# Fitting a minibinder to a Rubrobacter phosphatase domain

A surface that mixes charged groups, nonpolar side chains and loop backbone poses a chemical problem: a binder must cover the greasy parts while replacing the water it strips from the polar ones. Our site, on a phosphotyrosine protein phosphatase I domain-containing protein from Rubrobacter, is such a surface. Every structure and outcome here is a prediction, with no binding measurement behind it.

Target sequence: MLFVCRANVCRSPMAEWMFNALAGEVGEGFQAQSAGVAAREGFDMAPRTRDVLHELGYPAGEHRSRSVSGEAFREADVVLTMSRRQSAALAERFGEERKVSTLAEFAGDFAEPDIADPYGMTIFHYRTAARRIDRCVRRVLERLSEGDYPRGD

Starting binder, 87 residues: PSPKARAQAPFAYEQFWFNMRVRFLAKEQGADKSSPLYKRLRRAIRKPPRDSAAYDALVLELMAAYGVDPNEEFDEDFDDEDFDDDD

Predicted complex (target, then binder):
């Protein structure tokens, strides 16, 4: 599982840490990483990303931002982006469109496929994004536990 | 700018993106340079708020006045040296 946002300091680290904590609680073998379509290398997650993870009761350990590599993309069974634009960019760059979708759509929310970028905005924007990602990630884990995987190639 | 330089203050990276959004407003929307809001934005660029509540209040004013869309992305390669142009 690879979660992807723009800069890999807000939305995709939220999803990674939430997913891994939830998957660890149920004893499933699922594991996630995160990256960005336009990330600069080596940043910690944004301080407010860590704050909202803790507010929701999740751990937030060491994080270093990275761009999506060809290796990380190919190794991932499922790639979940925070927007349709990011999904389109990855599909164009790497060509394996069937394993790429938005987190929201994979979680069953086709009406609102994009999760707003809280970066550079207020704490309320961070909380809104975190709550939405939390709901989506819980539904993703439920779907995977039922054996409902996207068609990968 | 190096990742370490951008991450040295508690929310310095958020302030960097705030400054970039203000620069886009000045260039793209033709902001009224005589307005009190524009003058506060220019001052915040030169002396960013260190208090997170003051930062958030300024972001909310920016959104209310100019309709900034948080889903609207801009190029990270935008040269922040242009930001020191005369105000």

In the starting model, the binder's first helix lays Tyr13 on target Phe43, Trp17 on target Tyr119 and Arg21 on target Met121. Its third helix meets the target's Gly120 to His125 stretch and Arg48, while binder Pro70 rests on Met121 from a loop. Each design is made from, and compared with, the best design so far.

## V59I and E73D

With V59I and E73D, the modelled interface is essentially unchanged. In the third helix, Ile59 covers target Met121 and Thr122 just as valine does, so there seems to be room for an extra carbon. In the loop, Glu73 only grazes target Arg85 and Gln86, and the shorter aspartate finds no lasting partner. Binder Pro10 gains contact with target Pro47, but the starting design stays.

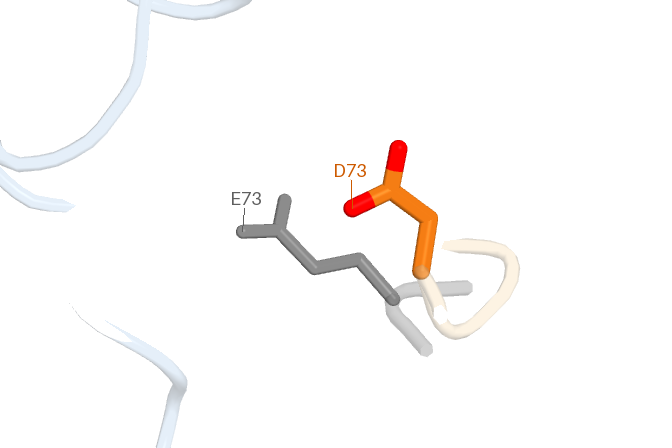
E73D, with no target residue near enough to draw; close-ups show old side chains in gray, new ones in orange and target residues in blue. Dashes in these pictures mark polar contacts in a single prediction; a bond that most other predictions lack is treated as absent in the text.

## R6Q

R6Q makes no appreciable difference to predicted binding. Binder Arg6, early in the first helix, has no stable contact, whereas glutamine leans on target Phe43. That added touch brings no evident benefit and is not kept.

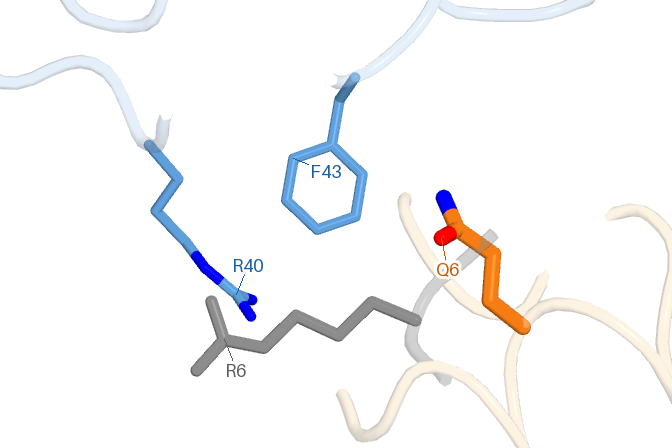
R6Q with target Arg40 and Phe43.

## R21F and Y55I

The design carrying R21F and Y55I is predicted to bind worse. Before the replacements, binder Arg21 lies against target Met121 and binder Tyr55 hydrogen-bonds to the backbone of target Gly120. Afterwards the binder cannot be placed reliably, and this design alone cannot apportion the blame.

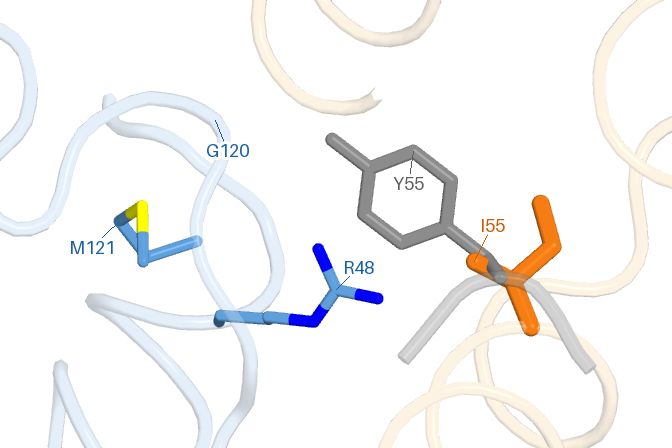
Y55I with target Arg48, Gly120 and Met121.

## Y55I

On its own, Y55I is predicted to destabilize the complex, again leaving the binding mode uncertain. Isoleucine has neither tyrosine's reach nor its hydroxyl, so losing the bond to target Gly120 is a likely cause. This replacement could account for the previous result, leaving the effect of R21F unknown.

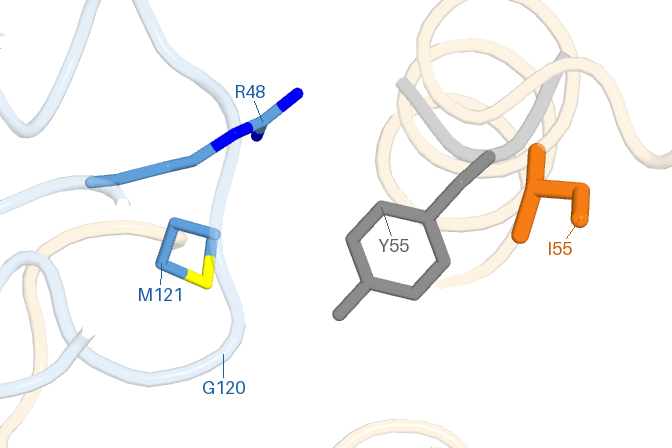
Y55I overlaid on the earlier pose, with target Arg48, Gly120 and Met121.

## P3A and R6E

P3A with R6E leaves predicted binding about where it was. Neither first-helix position holds on to the target before or after, although the pose shifts. Even a charge reversal at binder position 6 is tolerated here, and the starting design remains.

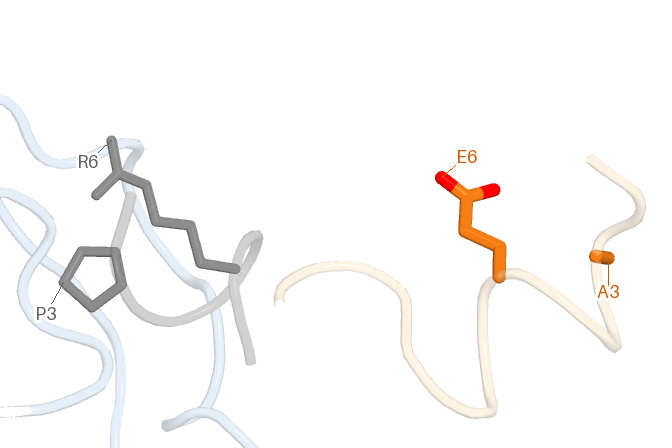
R6E and P3A, with the old binder overlaid on the new pose and no target residue near enough to draw.

## R6I

The modelled interface holds level with R6I. Unlike arginine, the isoleucine settles against target Phe43, and binder Asp77 picks up a salt bridge to target Arg85. Position 6 appears indifferent to charged, polar or nonpolar side chains, so arginine stays.

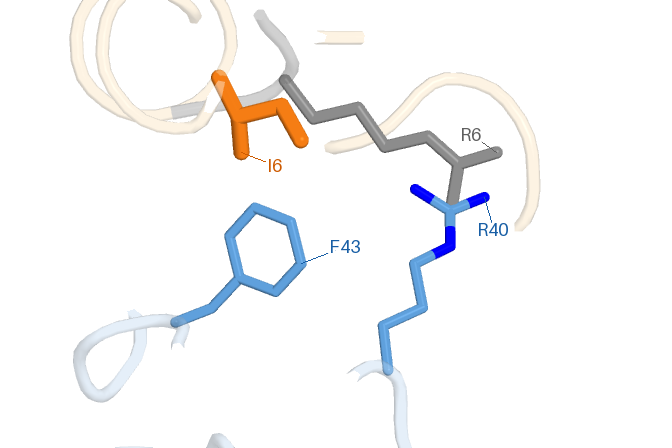
R6I with target Arg40 and Phe43.

## P3R and Y55Q

With P3R and Y55Q, the modelled interface deteriorates and no dependable pose emerges. Binder Pro3 has no regular contact to lose, which makes Tyr55 the likelier cause. Glutamine can donate hydrogen bonds, but probably cannot reproduce the way a long, rigid ring presents a hydroxyl to target Gly120.

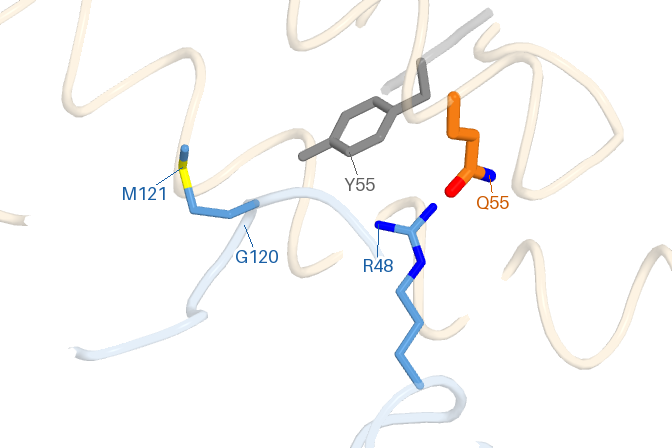
Y55Q with target Arg48, Gly120 and Met121.

## S2Y and D56E

Together, S2Y and D56E are predicted to destabilize the complex, and the binder's position becomes unclear. Binder Ser2 makes no persistent contact, but Asp56, in the third helix, forms a salt bridge with target Arg48 while fitting against Thr122. Glutamate keeps the charge and adds a methylene, so length may matter here, though the tyrosine could also contribute.

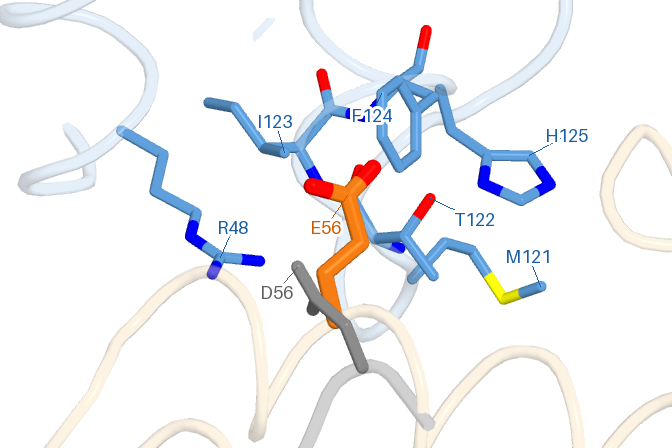
D56E overlaid on the earlier pose, with target Arg48 and Met121 through His125.

## D56N and M63D

Predicted binding is worse with D56N and M63D, which yield no trustworthy pose. Asparagine removes the charge that pairs binder position 56 with target Arg48. Aspartate puts a carboxylate where binder Met63 covers target Met121 and His125. Either change could be costly.

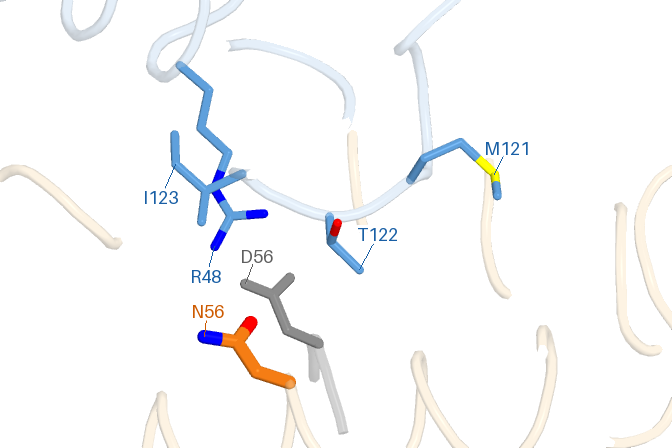
D56N overlaid on the earlier pose, with target Arg48, Met121, Thr122 and Ile123.

## V59G

V59G is predicted to bind worse, with no well-defined complex. Glycine removes the side chain that rests on target Met121 and Thr122, and it may also loosen the binder's third helix. Given that isoleucine is tolerated, the position seems to need some nonpolar bulk.

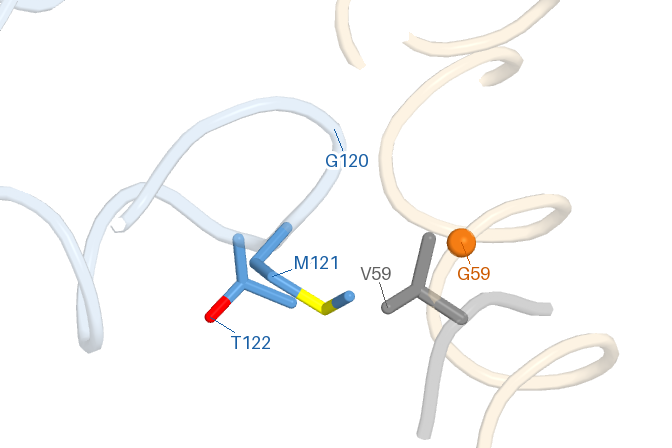
V59G with target Gly120, Met121 and Thr122.

## Y13R and N19L

With Y13R and N19L, the modelled interface improves greatly, and this becomes the best design so far. Binder Arg13 keeps tyrosine's contact with target Phe43 but brings a positive charge near target Arg40. Position 19 has no steady target contact as either residue. Elsewhere, binder Pro10 meets target Pro47, the backbone of binder Pro70 hydrogen-bonds to that of target Asp117, and binder Glu73 pairs with target Arg11.

The local contacts do not explain such a gain. Leucine favors helices more than asparagine does and might steady the first helix, but neither replacement is tested alone. Both are carried forward.

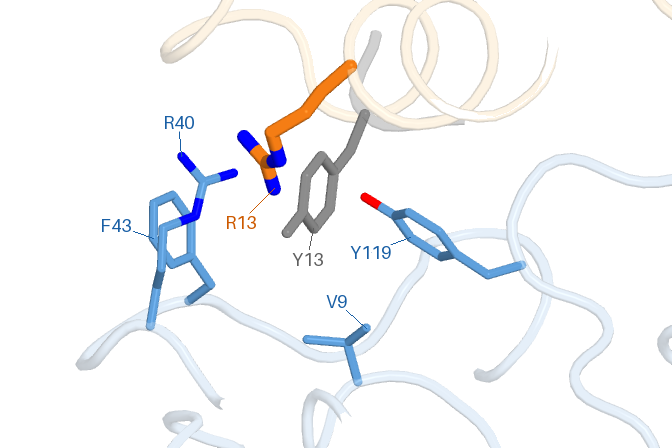
Y13R with target Val9, Arg40, Phe43 and Tyr119.

## D56F

D56F is predicted to destabilize the complex severely, leaving no credible pose. In the best design so far, binder Asp56 pairs with target Arg48, sits against Thr122 and hydrogen-bonds to the backbone of Ile123. Phenylalanine can make neither polar interaction and is much larger. Together with the glutamate and asparagine designs, this suggests a need for both short reach and negative charge.

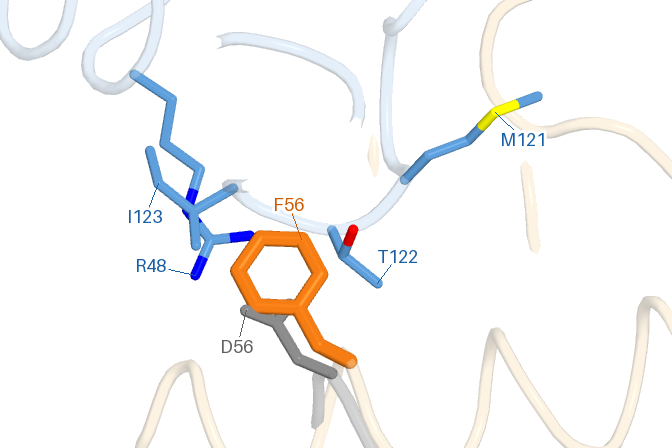
D56F overlaid on the earlier pose, with target Arg48, Met121, Thr122 and Ile123.

## P10Q

P10Q is predicted to bind better and becomes the best design so far. Glutamine preserves proline's packing on target Pro47 and adds hydrogen bonds to the backbone of target Asp44 and Met45. Its amide can both donate and accept, which probably suits this exposed loop. The gain comes despite binder Asp75 losing its backbone hydrogen bond to target Arg6 and its salt bridge to target Arg85.

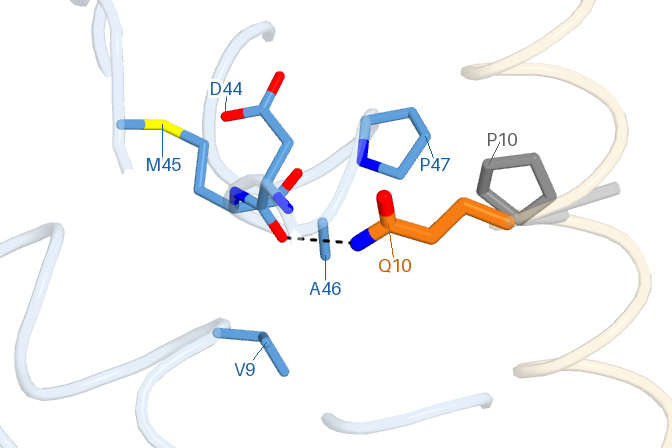
P10Q with target Val9 and Asp44 through Pro47.

## W17N

W17N has little net effect on the modelled interface. Binder Trp17 lies on target Tyr119, which the small asparagine hardly reaches. Meanwhile, binder Asp75 recovers its interactions with target Arg6 and Arg85, and binder Pro70 trades its bond to target Asp117 for contact with His125. The large ring appears dispensable, perhaps through such compensation, but tryptophan is retained.

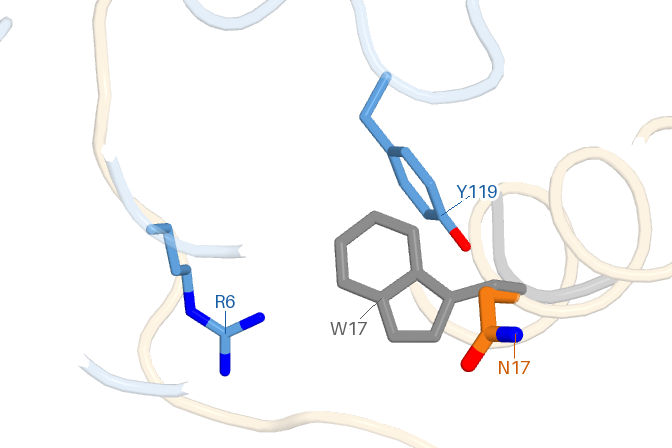
W17N with target Arg6 and Tyr119.

## R13Y and E76G

R13Y combined with E76G is predicted to bind about equally well, so neither is adopted. Binder Arg13 now merely brushes target Phe43 and Tyr119, whereas tyrosine packs on Phe43 and hydrogen-bonds to target Arg40. Loop position 76 has no lasting contact either way. Binder Gln10 and Pro70 gain packing, while Trp17 and Glu73 lose some. Arginine at 13 thus seems unnecessary for the earlier gain, which points toward Leu19 without proving its role.

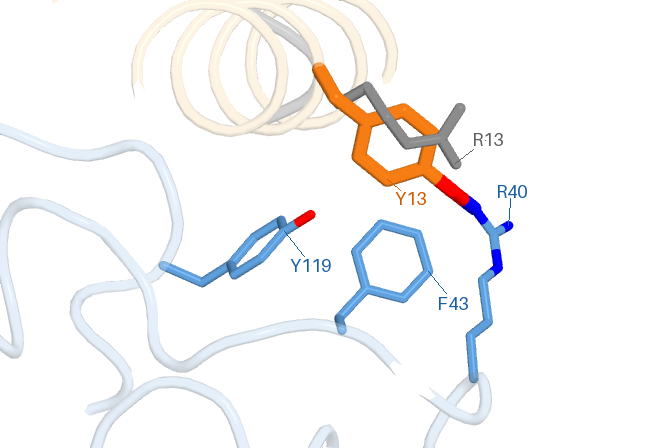
R13Y with target Arg40, Phe43 and Tyr119.

## R13K and P70L

The modelled interface deteriorates sharply with R13K and P70L. Binder Lys13 sits near the like-charged target Arg40. Leu70 covers target Met121 and His125 but lacks proline's backbone bond to Asp117. Binder Gln10 also loses its bond to target Met45, and binder Glu14 and Glu73 come away from target Ala46 and Arg85, respectively.

The W17N design loses the Asp117 bond without a net penalty, so that loss alone is an unlikely explanation. Charge repulsion or a more flexible binder loop may contribute.

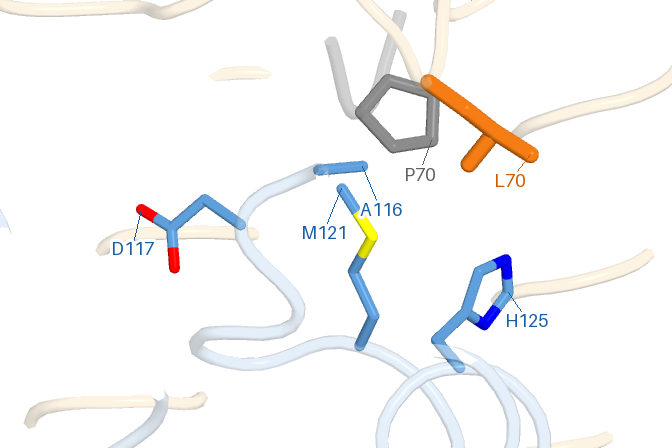
P70L with target Ala116, Asp117, Met121 and His125.

## F11M and E14K

F11M with E14K is predicted to bind far worse, and no convincing pose remains. In the first helix, Phe11 lies against target Arg48, and Glu14 against target Ala46 and Tyr119. Methionine gives up the flat aromatic face, while lysine reverses a charge on an arginine-rich site. Their separate effects are unknown.

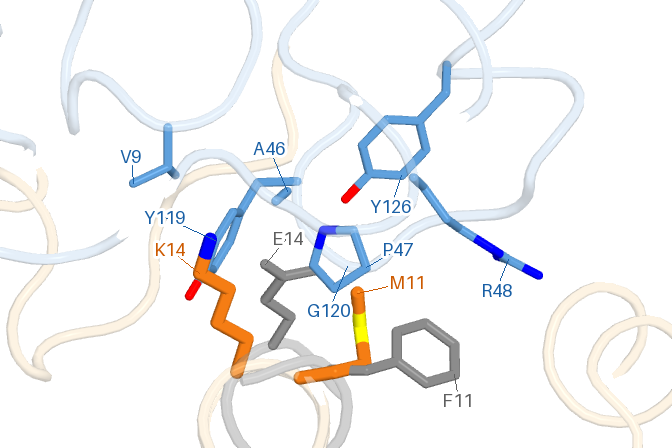
E14K and F11M overlaid on the earlier pose, with target residues including Ala46, Arg48, Tyr119 and Tyr126.

## M63Q

M63Q is predicted to destabilize the complex. Binder Met63 spans target Met121 and His125, while glutamine keeps only Met121. An amide of similar length is presumably a poor substitute for the nonpolar thioether, and a regained salt bridge from binder Asp75 to target Arg85 does not make up the difference.

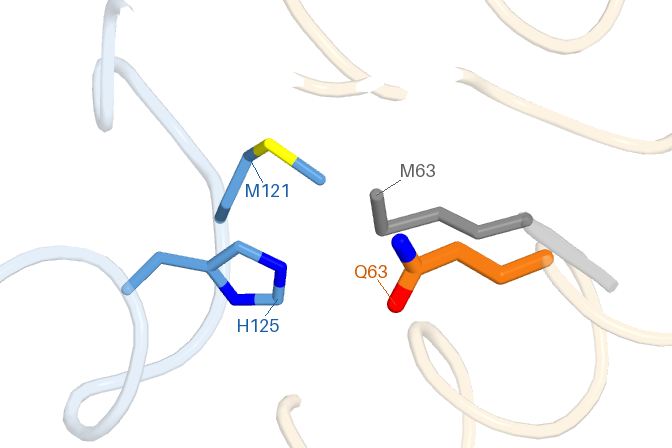
M63Q with target Met121 and His125.

## Q10L and P70D

With Q10L and P70D, the modelled interface deteriorates. Binder Leu10 packs on target Phe43, Asp44 and Pro47 but cannot form glutamine's side-chain hydrogen bonds. Binder Asp70 still touches target Met121 but loses the backbone bond to Asp117, an acidic neighbor it may also repel. The result fits a preference for glutamine at 10, although the two replacements cannot be separated.

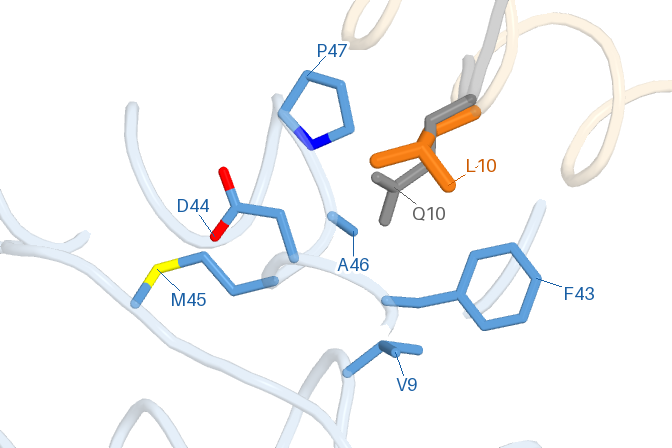
Q10L with target Val9 and Phe43 through Pro47.

## What this target wants from a binder

The best design overall carries P10Q, Y13R and N19L. It has a confidently modelled interface and is predicted to bind far better than the starting design.

Final binder: PSPKARAQAQFAREQFWFLMRVRFLAKEQGADKSSPLYKRLRRAIRKPPRDSAAYDALVLELMAAYGVDPNEEFDEDFDDEDFDDDD

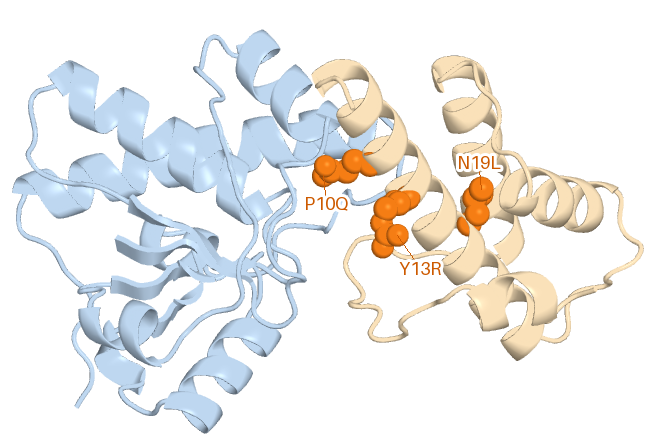
The final complex, with the target in pale blue, the binder in pale orange and side chains that differ from the start as orange spheres.

The predictions favor a third helix fitted closely to the target's Gly120 to His125 stretch. Binder Tyr55 reaches the Gly120 backbone, and the short, acidic Asp56 engages Arg48 and the Ile123 backbone. Nonpolar side chains complete the fit: valine or isoleucine at 59 and Leu60 on Thr122, and Met63 across Met121 and His125.

On the first helix, they favor glutamine at 10 to bond with the backbone of target Asp44 and Met45, while binder Phe18 covers target Gly120 and Met121. Binder Phe11, Glu14 and Pro70 are worth preserving, though each is changed only alongside another residue, and Leu19 is worth keeping although its role is unresolved. In the final model, binder Glu73 adds hydrogen bonds to target Ser83 and Gln86. Binder positions 6 and 17 look permissive, and 13 accepts arginine or tyrosine.

The predictions argue against replacing Tyr55 or Asp56, emptying position 59, or making position 63 polar. More tentatively, they discourage lysine at 13 or 14 and giving up the polar bonds at 10 for extra packing.